Swapping side chains on a minibinder for an acyl carrier protein

The target is the acyl carrier protein from Katanobacteria: MVDKSQKMDTTVKDKIYQIIARQLGIDLGGLKPEMELISDLNIAPLDLVDLIAFLEEQFKMEIPAEEVKKLKTLGDLEILIDEKVNEI

The starting binder is: MTPRERRAWRVRLATARFLALGWAFQDFGPGWDDAELDRGRRLLASARDDLVEAVVRSGDPALDPRRVEAAADGLIERLERALGEARARQRQ

Structure prediction before any mutation:
């Protein structure tokens, strides 16, 4: 049987990458978890806040501003959202 | 999610977005050009309006929309004052 935990992790990662690729106009293959959100992906800070708000809506979660401020890389974002999805 | 739970969640989401925009304004605002600053001001004002509206729509008697509005406006005023001081120092 398919592991629900692994299936949810893959689905979350796929949705995050698709949303970011769409917002930045970058092919999915160009996104790597070690990339920094602001400096490597060139997301303006105001656009980062809006991206996070969009992800909160899509995943029906809340990410406090203190946690947004701490996000540095795409991988940090993946882990944070995955953790919040699995807290249920 | 029940309609009541969704309305409460929308208050928390609006709060988080407003505060995150405030921190972006505080941390990055001194370095913005005029266009970026104008956009930051518009987003912050819109987020403030969205927060107050979410509080009103929640119908939560523990939340006073007038007090939330006053607190949000106070933060914006403090952010603008700090920005003005930071940019004045840059012009030295």
């Amino acid at each position: 049987m398919v592991d629900k935990s692994q299936k949810m992790d893959t689905t979350v990662k796929d949705k995050i990458y698709q949303i970011i690729a769409r917002q930045l106009g970058i092919d999915l293959g160009g996104l790597k978890p070690e990339m920094e959100l602001i400096s490597d992906l060139n997301i303006a800070p105001l656009d980062l806040v809006d991206l996070i708000a969009f992800l909160e809506e899509q995943f029906k979660m809340e990410i406090p501003a203190e946690e947004v401020k701490k996000l540095k890389t795409l991988g940090d974002l993946e882990i944070l959202i995955d953790e919040k999805v699995n807290e249920i | 999610m029940t309609p009541r739970e969704r309305r409460a969640w929308r208050v928390r989401l609006a709060t988080a977005r407003f505060l995150a925009l405030g921190w972006a304004f505080q941390d990055f605002g001194p370095g913005w050009d005029d266009a970026e600053l104008d956009r930051g001001r518009r987003l912050l004002a819109s987020a403030r309006d969205d927060l107050v509206e979410a509080v009103v729509r929640s119908g939560d008697p523990a939340l006073d929309p007038r007090r939330v509005e006053a607190a949000a406006d106070g933060l914006i005023e403090r952010l603008e004052r700090a920005l003005g001081e930071a940019r004045a120092r840059q012009r030295q």

Every structure and binding effect described here, however plausible, is computed and not measured.

1. What happens if the starting binder takes R to K at position 10, A to N at 24 and R to W at 39? Prediction: binding is far weaker, and the starting design stays. The mutant has no reliable placement on the target. Originally, R10 forms a salt bridge with the target's E57, and R39 with its D47 and D50. Tryptophan cannot replace that charge pairing, although any of the swaps could be responsible.

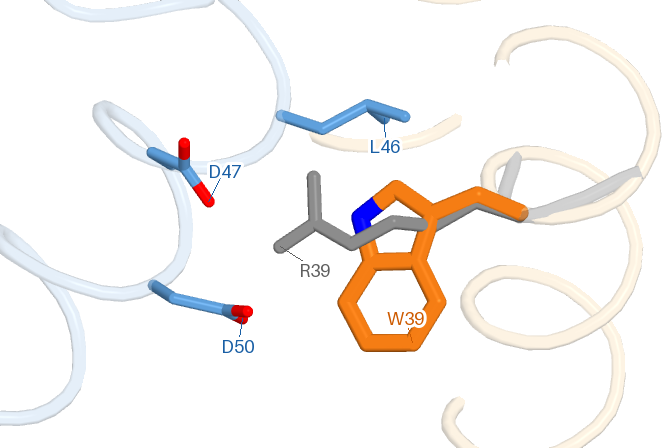
R to W at 39, overlaid on the earlier pose near target L46, D47 and D50, with the old side chain gray, the new one orange and target residues blue. Dashes in these pictures mark polar contacts in a single prediction; the discussion ignores those that don't recur across predictions.

2. How does the binder fare with A to S at position 16, V to L at 52 and A to S at 82? Prediction: affinity is higher, and this becomes the best design so far. Serine, like alanine, only grazes the target around E62, while positions 52 and 82 make no lasting contact. Binder E36 gains packing on target L46, but R17 and R39 each give up an interaction. These contacts do not explain the gain.

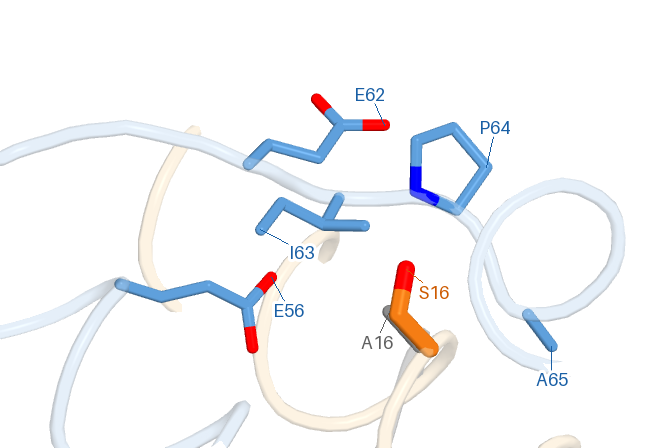
A to S at 16, beside target E56, E62, I63, P64 and A65.

3. What about W to R at position 9, W to Y at 23, F to Y at 28 and E to D at 80? Prediction: the modelled interface deteriorates sharply, and the mutant is dropped. Its position on the target is uncertain. In the first helix, W9 normally lies against target E57, K60 and M61 and hydrogen-bonds to the M61 backbone, W23 covers K69, and F28 meets I38 and P45. Altering these rings together probably disrupts too much packing.

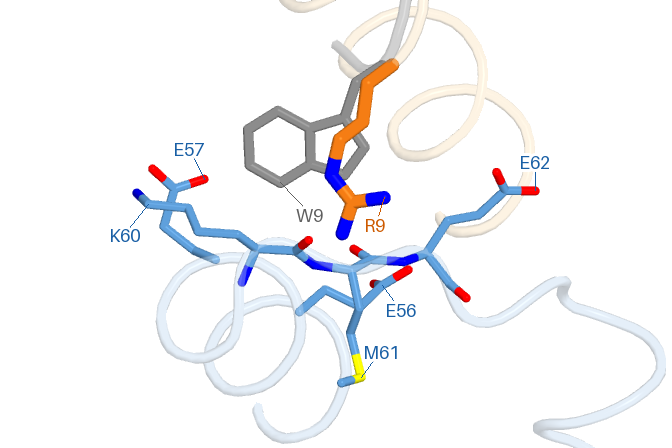
W to R at 9, overlaid on the earlier pose near target E56, E57, K60, M61 and E62.

4. Does L to F at position 19 make a difference? Prediction: affinity decreases, so leucine stays. Both side chains merely brush target A65, so the ring adds no useful packing. Elsewhere, binder R39 regains its salt bridge to target D50 and E36 leaves L46, which gives no clear explanation.

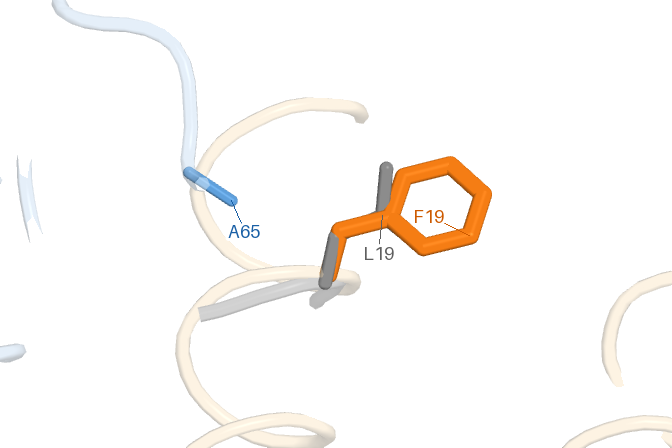
L to F at 19, beside target A65.

5. What follows from R to F at position 12, L to R at 21 and R to T at 39? Prediction: binding is much weaker, and none is kept. No dependable complex emerges. The swaps remove the charges that pair with target E62 and D47, and put a charge where leucine meets the nonpolar target V49. Each is a plausible cost.

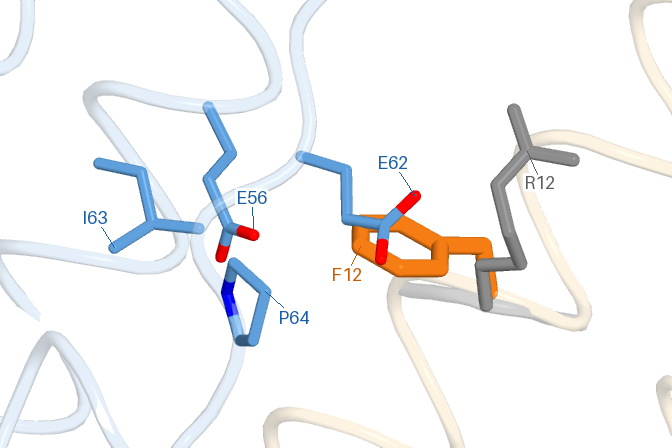
R to F at 12, overlaid on the earlier pose near target E56, E62, I63 and P64.

6. Suppose the binder takes W to A at position 9, R to H at 10, R to K at 12 and L to R at 43? Prediction: the set is very harmful and is discarded. The binder finds no convincing placement. Alanine lacks tryptophan's broad surface, mostly neutral histidine is a poor partner for target E57, and the side chains contacting target E62 and L46 change too. Their separate effects are unknown.

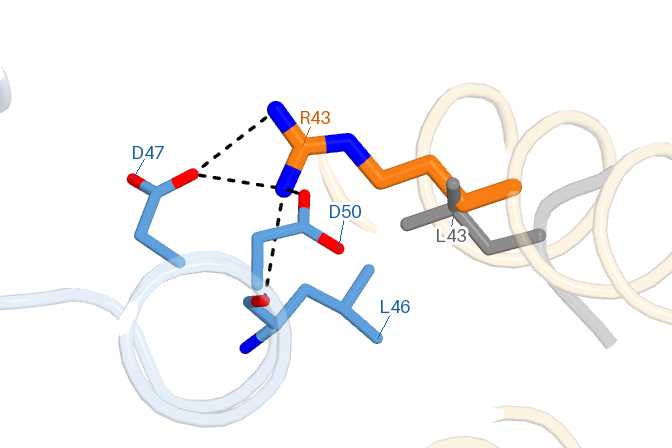
L to R at 43, beside target L46, D47 and D50.

7. What does A to I at position 20 do? Prediction: affinity is far lower, so alanine stays. This first-helix residue sits against target V49 and A65, and isoleucine also reaches V68. Binder S16 gains hydrogen bonds, while W9 loses its packing on target E57. A bulky, branched side chain may shift the helix, so added contacts need not mean a better fit.

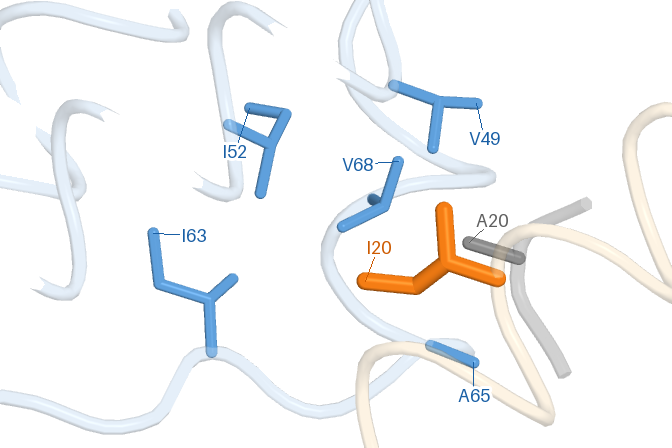
A to I at 20, among target V49, I52, I63, A65 and V68.

8. And A to V at position 24, one helical turn along? Prediction: the modelled interface improves, making this the best design so far. Alanine rests on target P45, whereas valine covers both P45 and L46. A little more nonpolar surface seems to suit this hydrophobic patch, even though binder F28 loses touch with target I38.

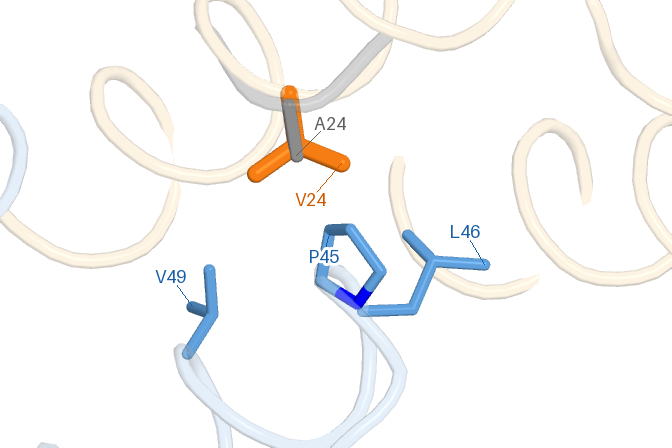
A to V at 24, beside target P45, L46 and V49.

9. How do R to Y at position 17, L to D at 19 and L to I at 21 work together? Prediction: they are harmless but bring no gain, and are not kept. Tyrosine trades a salt bridge with target D50 for a hydrogen bond to it, plus packing on V49, D50 and A53. Isoleucine adds target L46 to V49, and aspartate scarcely meets A65. Gains and losses may cancel.

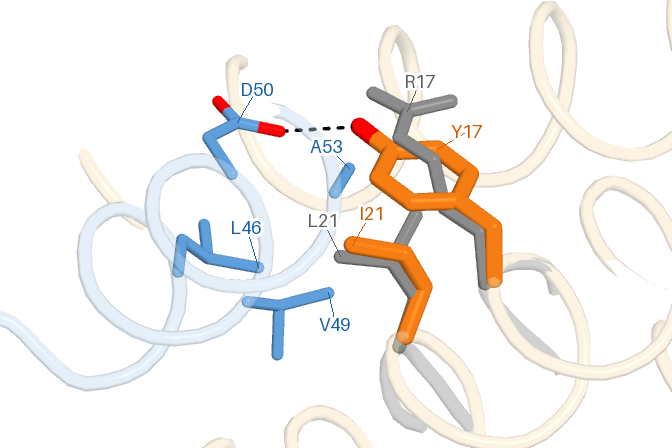
R to Y at 17 and L to I at 21, near target L46, V49, D50 and A53.

10. What comes of R to E at position 6, G to A at 22, L to K at 43 and A to G at 47? Prediction: binding is stronger, and this is now the best design so far. R6 no longer sits near the target's positive K60, although binder R10 now does. In the second helix, K43 keeps leucine's packing on target L46 and adds a salt bridge to D50. Positions 22 and 47 make no steady contact. Better charge matching is a likely reason, but no swap is tested alone.

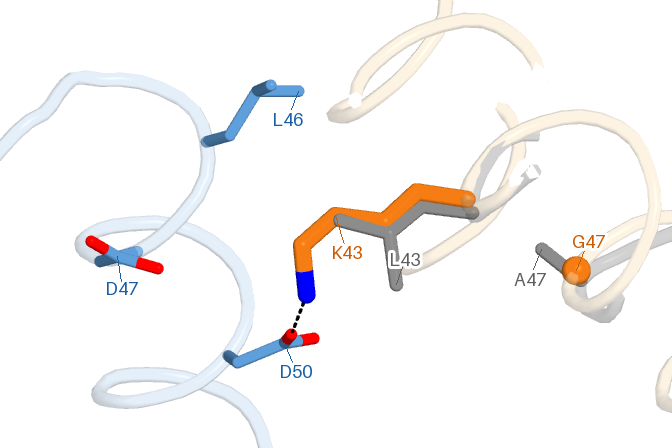
L to K at 43 and A to G at 47, near target L46, D47 and D50.

11. Where do W to R at position 9, R to N at 10 and W to A at 32 lead? Prediction: affinity decreases steeply, and the mutant is set aside. Its binding mode is unresolved. It gives up the ring against target M61, the charge paired with E57 and the loop tryptophan covering L46, probably weakening both ends of the interface.

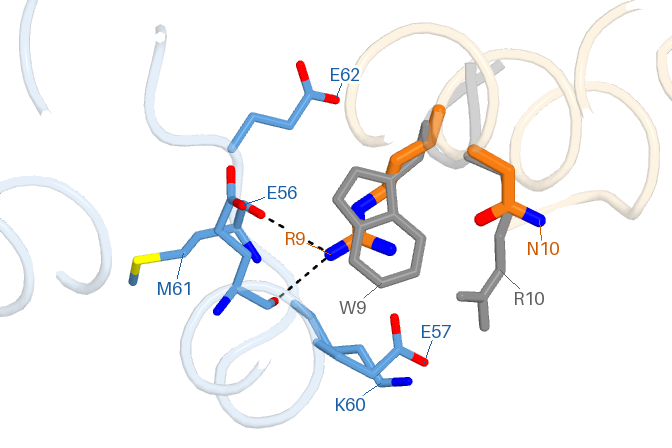
W to R at 9 and R to N at 10, overlaid on the earlier pose near target E56, E57, K60, M61 and E62.

12. What is the effect of R to Q at position 10, L to I at 19, F to Y at 28 and K to R at 43? Prediction: affinity is lower, so nothing carries forward. R43 adds a salt bridge to target D47 and a hydrogen bond to the L46 backbone, and I19 settles against A65. However, Q10 cannot form a salt bridge with target E57, and Y28 loses I38. These losses may outweigh the gains.

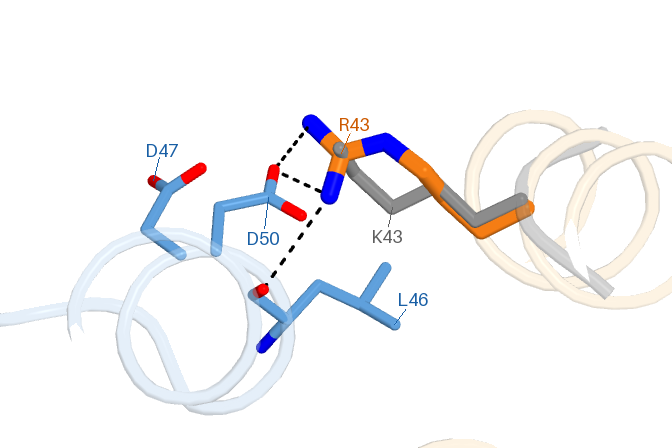
K to R at 43, beside target L46, D47 and D50.

13. How about L to I at position 19, L to F at 21 and G to N at 40? Prediction: the modelled interface deteriorates badly, and the swaps are dropped. I19 packs against target A65, and both F21 and N40 press on L46. Meanwhile, binder W32 loses target L46 and F28 loses I38, suggesting that the added bulk displaces existing partners.

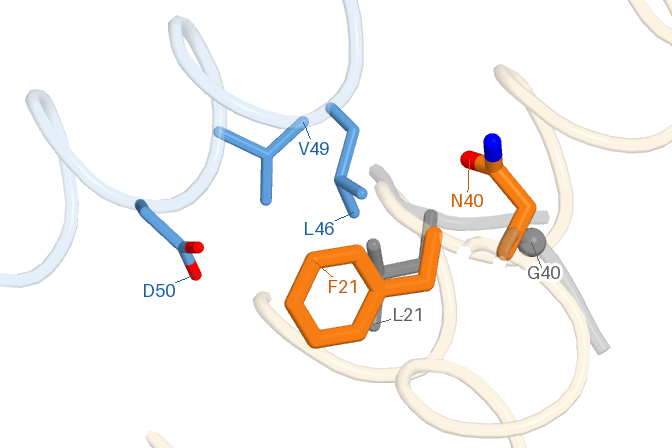
L to F at 21 and G to N at 40, near target L46, V49 and D50.

14. Does L to M at position 19 matter? Prediction: binding is essentially unchanged, and leucine is retained. Methionine, similarly sized and nonpolar, also just skims target A65. Binder V24 picks up target V49 without evident benefit.

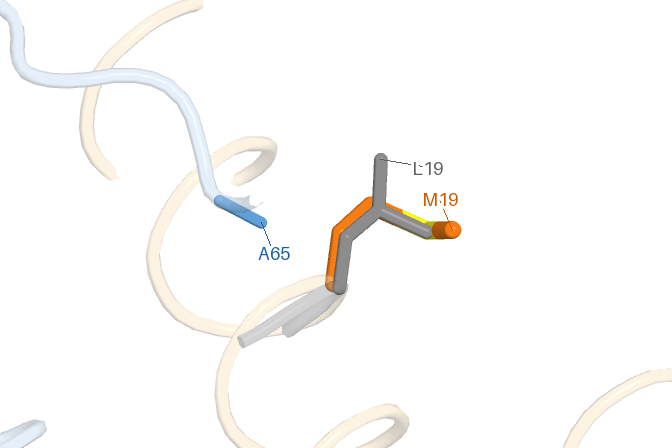
L to M at 19, beside target A65.

15. What does F to I at position 28 bring? Prediction: the swap is harmful, so phenylalanine stays. The ring spans target I38 and P45, while isoleucine reaches only P45. The shorter reach may explain the result, along with binder W9 losing its packing on target M61.

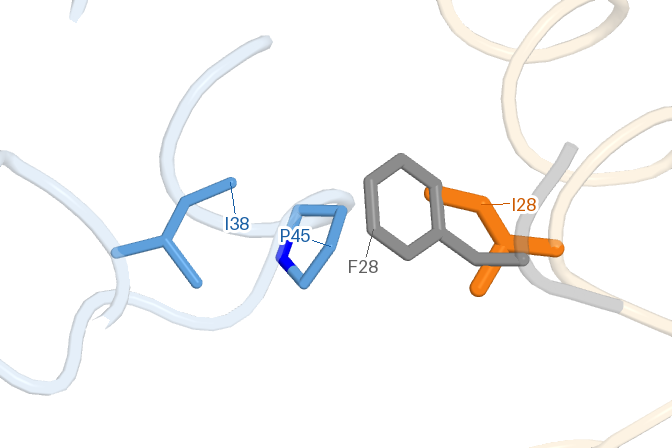
F to I at 28, beside target I38 and P45.

16. What happens with A to L at position 20? Prediction: affinity decreases, and alanine is kept. Like isoleucine, leucine extends beyond target V49 and A65 to V68. Binder S16 exchanges its hydrogen bond to target E62 for others to the backbone of I63 and A65. Both larger residues appear to disturb a close fit.

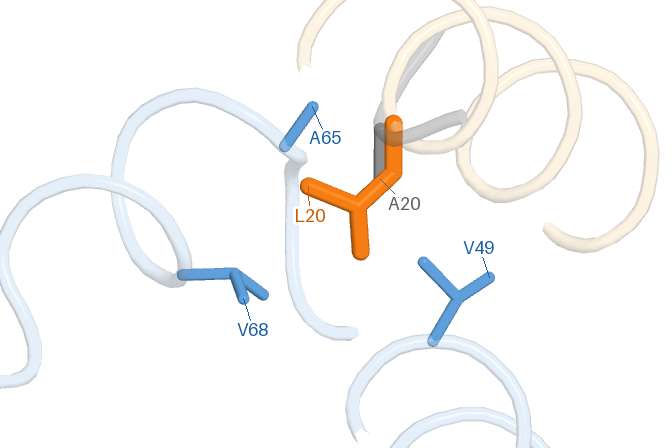
A to L at 20, beside target V49, A65 and V68.

The best design overall is mutant 10, which includes the swaps from mutants 2 and 8. Its modelled interface is confident, and its predicted binding is far stronger than at the start.

Its sequence is: MTPREERAWRVRLATSRFLALAWVFQDFGPGWDDAELDRGRRKLASGRDDLLEAVVRSGDPALDPRRVEAAADGLIERLERSLGEARARQRQ

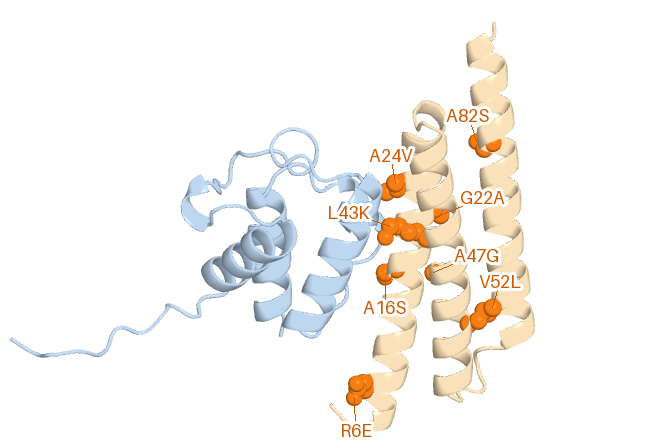
The final complex, with the target pale blue, the binder pale orange and side chains that differ from the start as orange spheres.

For this target, the predictions favor nonpolar cover over its I38, P45, L46 and V49, supplied by binder L21, V24, F28 and W32. Single swaps support valine at 24, phenylalanine at 28 and a small alanine at 20, facing target V49 and A65.

They also favor positive side chains opposite the target's acids: R10 with E57, R12 with E62, R39 with D47, and R17 and K43 with D50. Binder W9 spans target E57, K60 and M61, while W23 covers K69. Evidence for these positions comes from combined swaps and is less certain, and position 17 tolerates tyrosine in one combination.

The predictions argue against enlarging position 20, placing phenylalanine at 19, crowding target L46, or stripping away the binder's aromatic rings and salt bridges.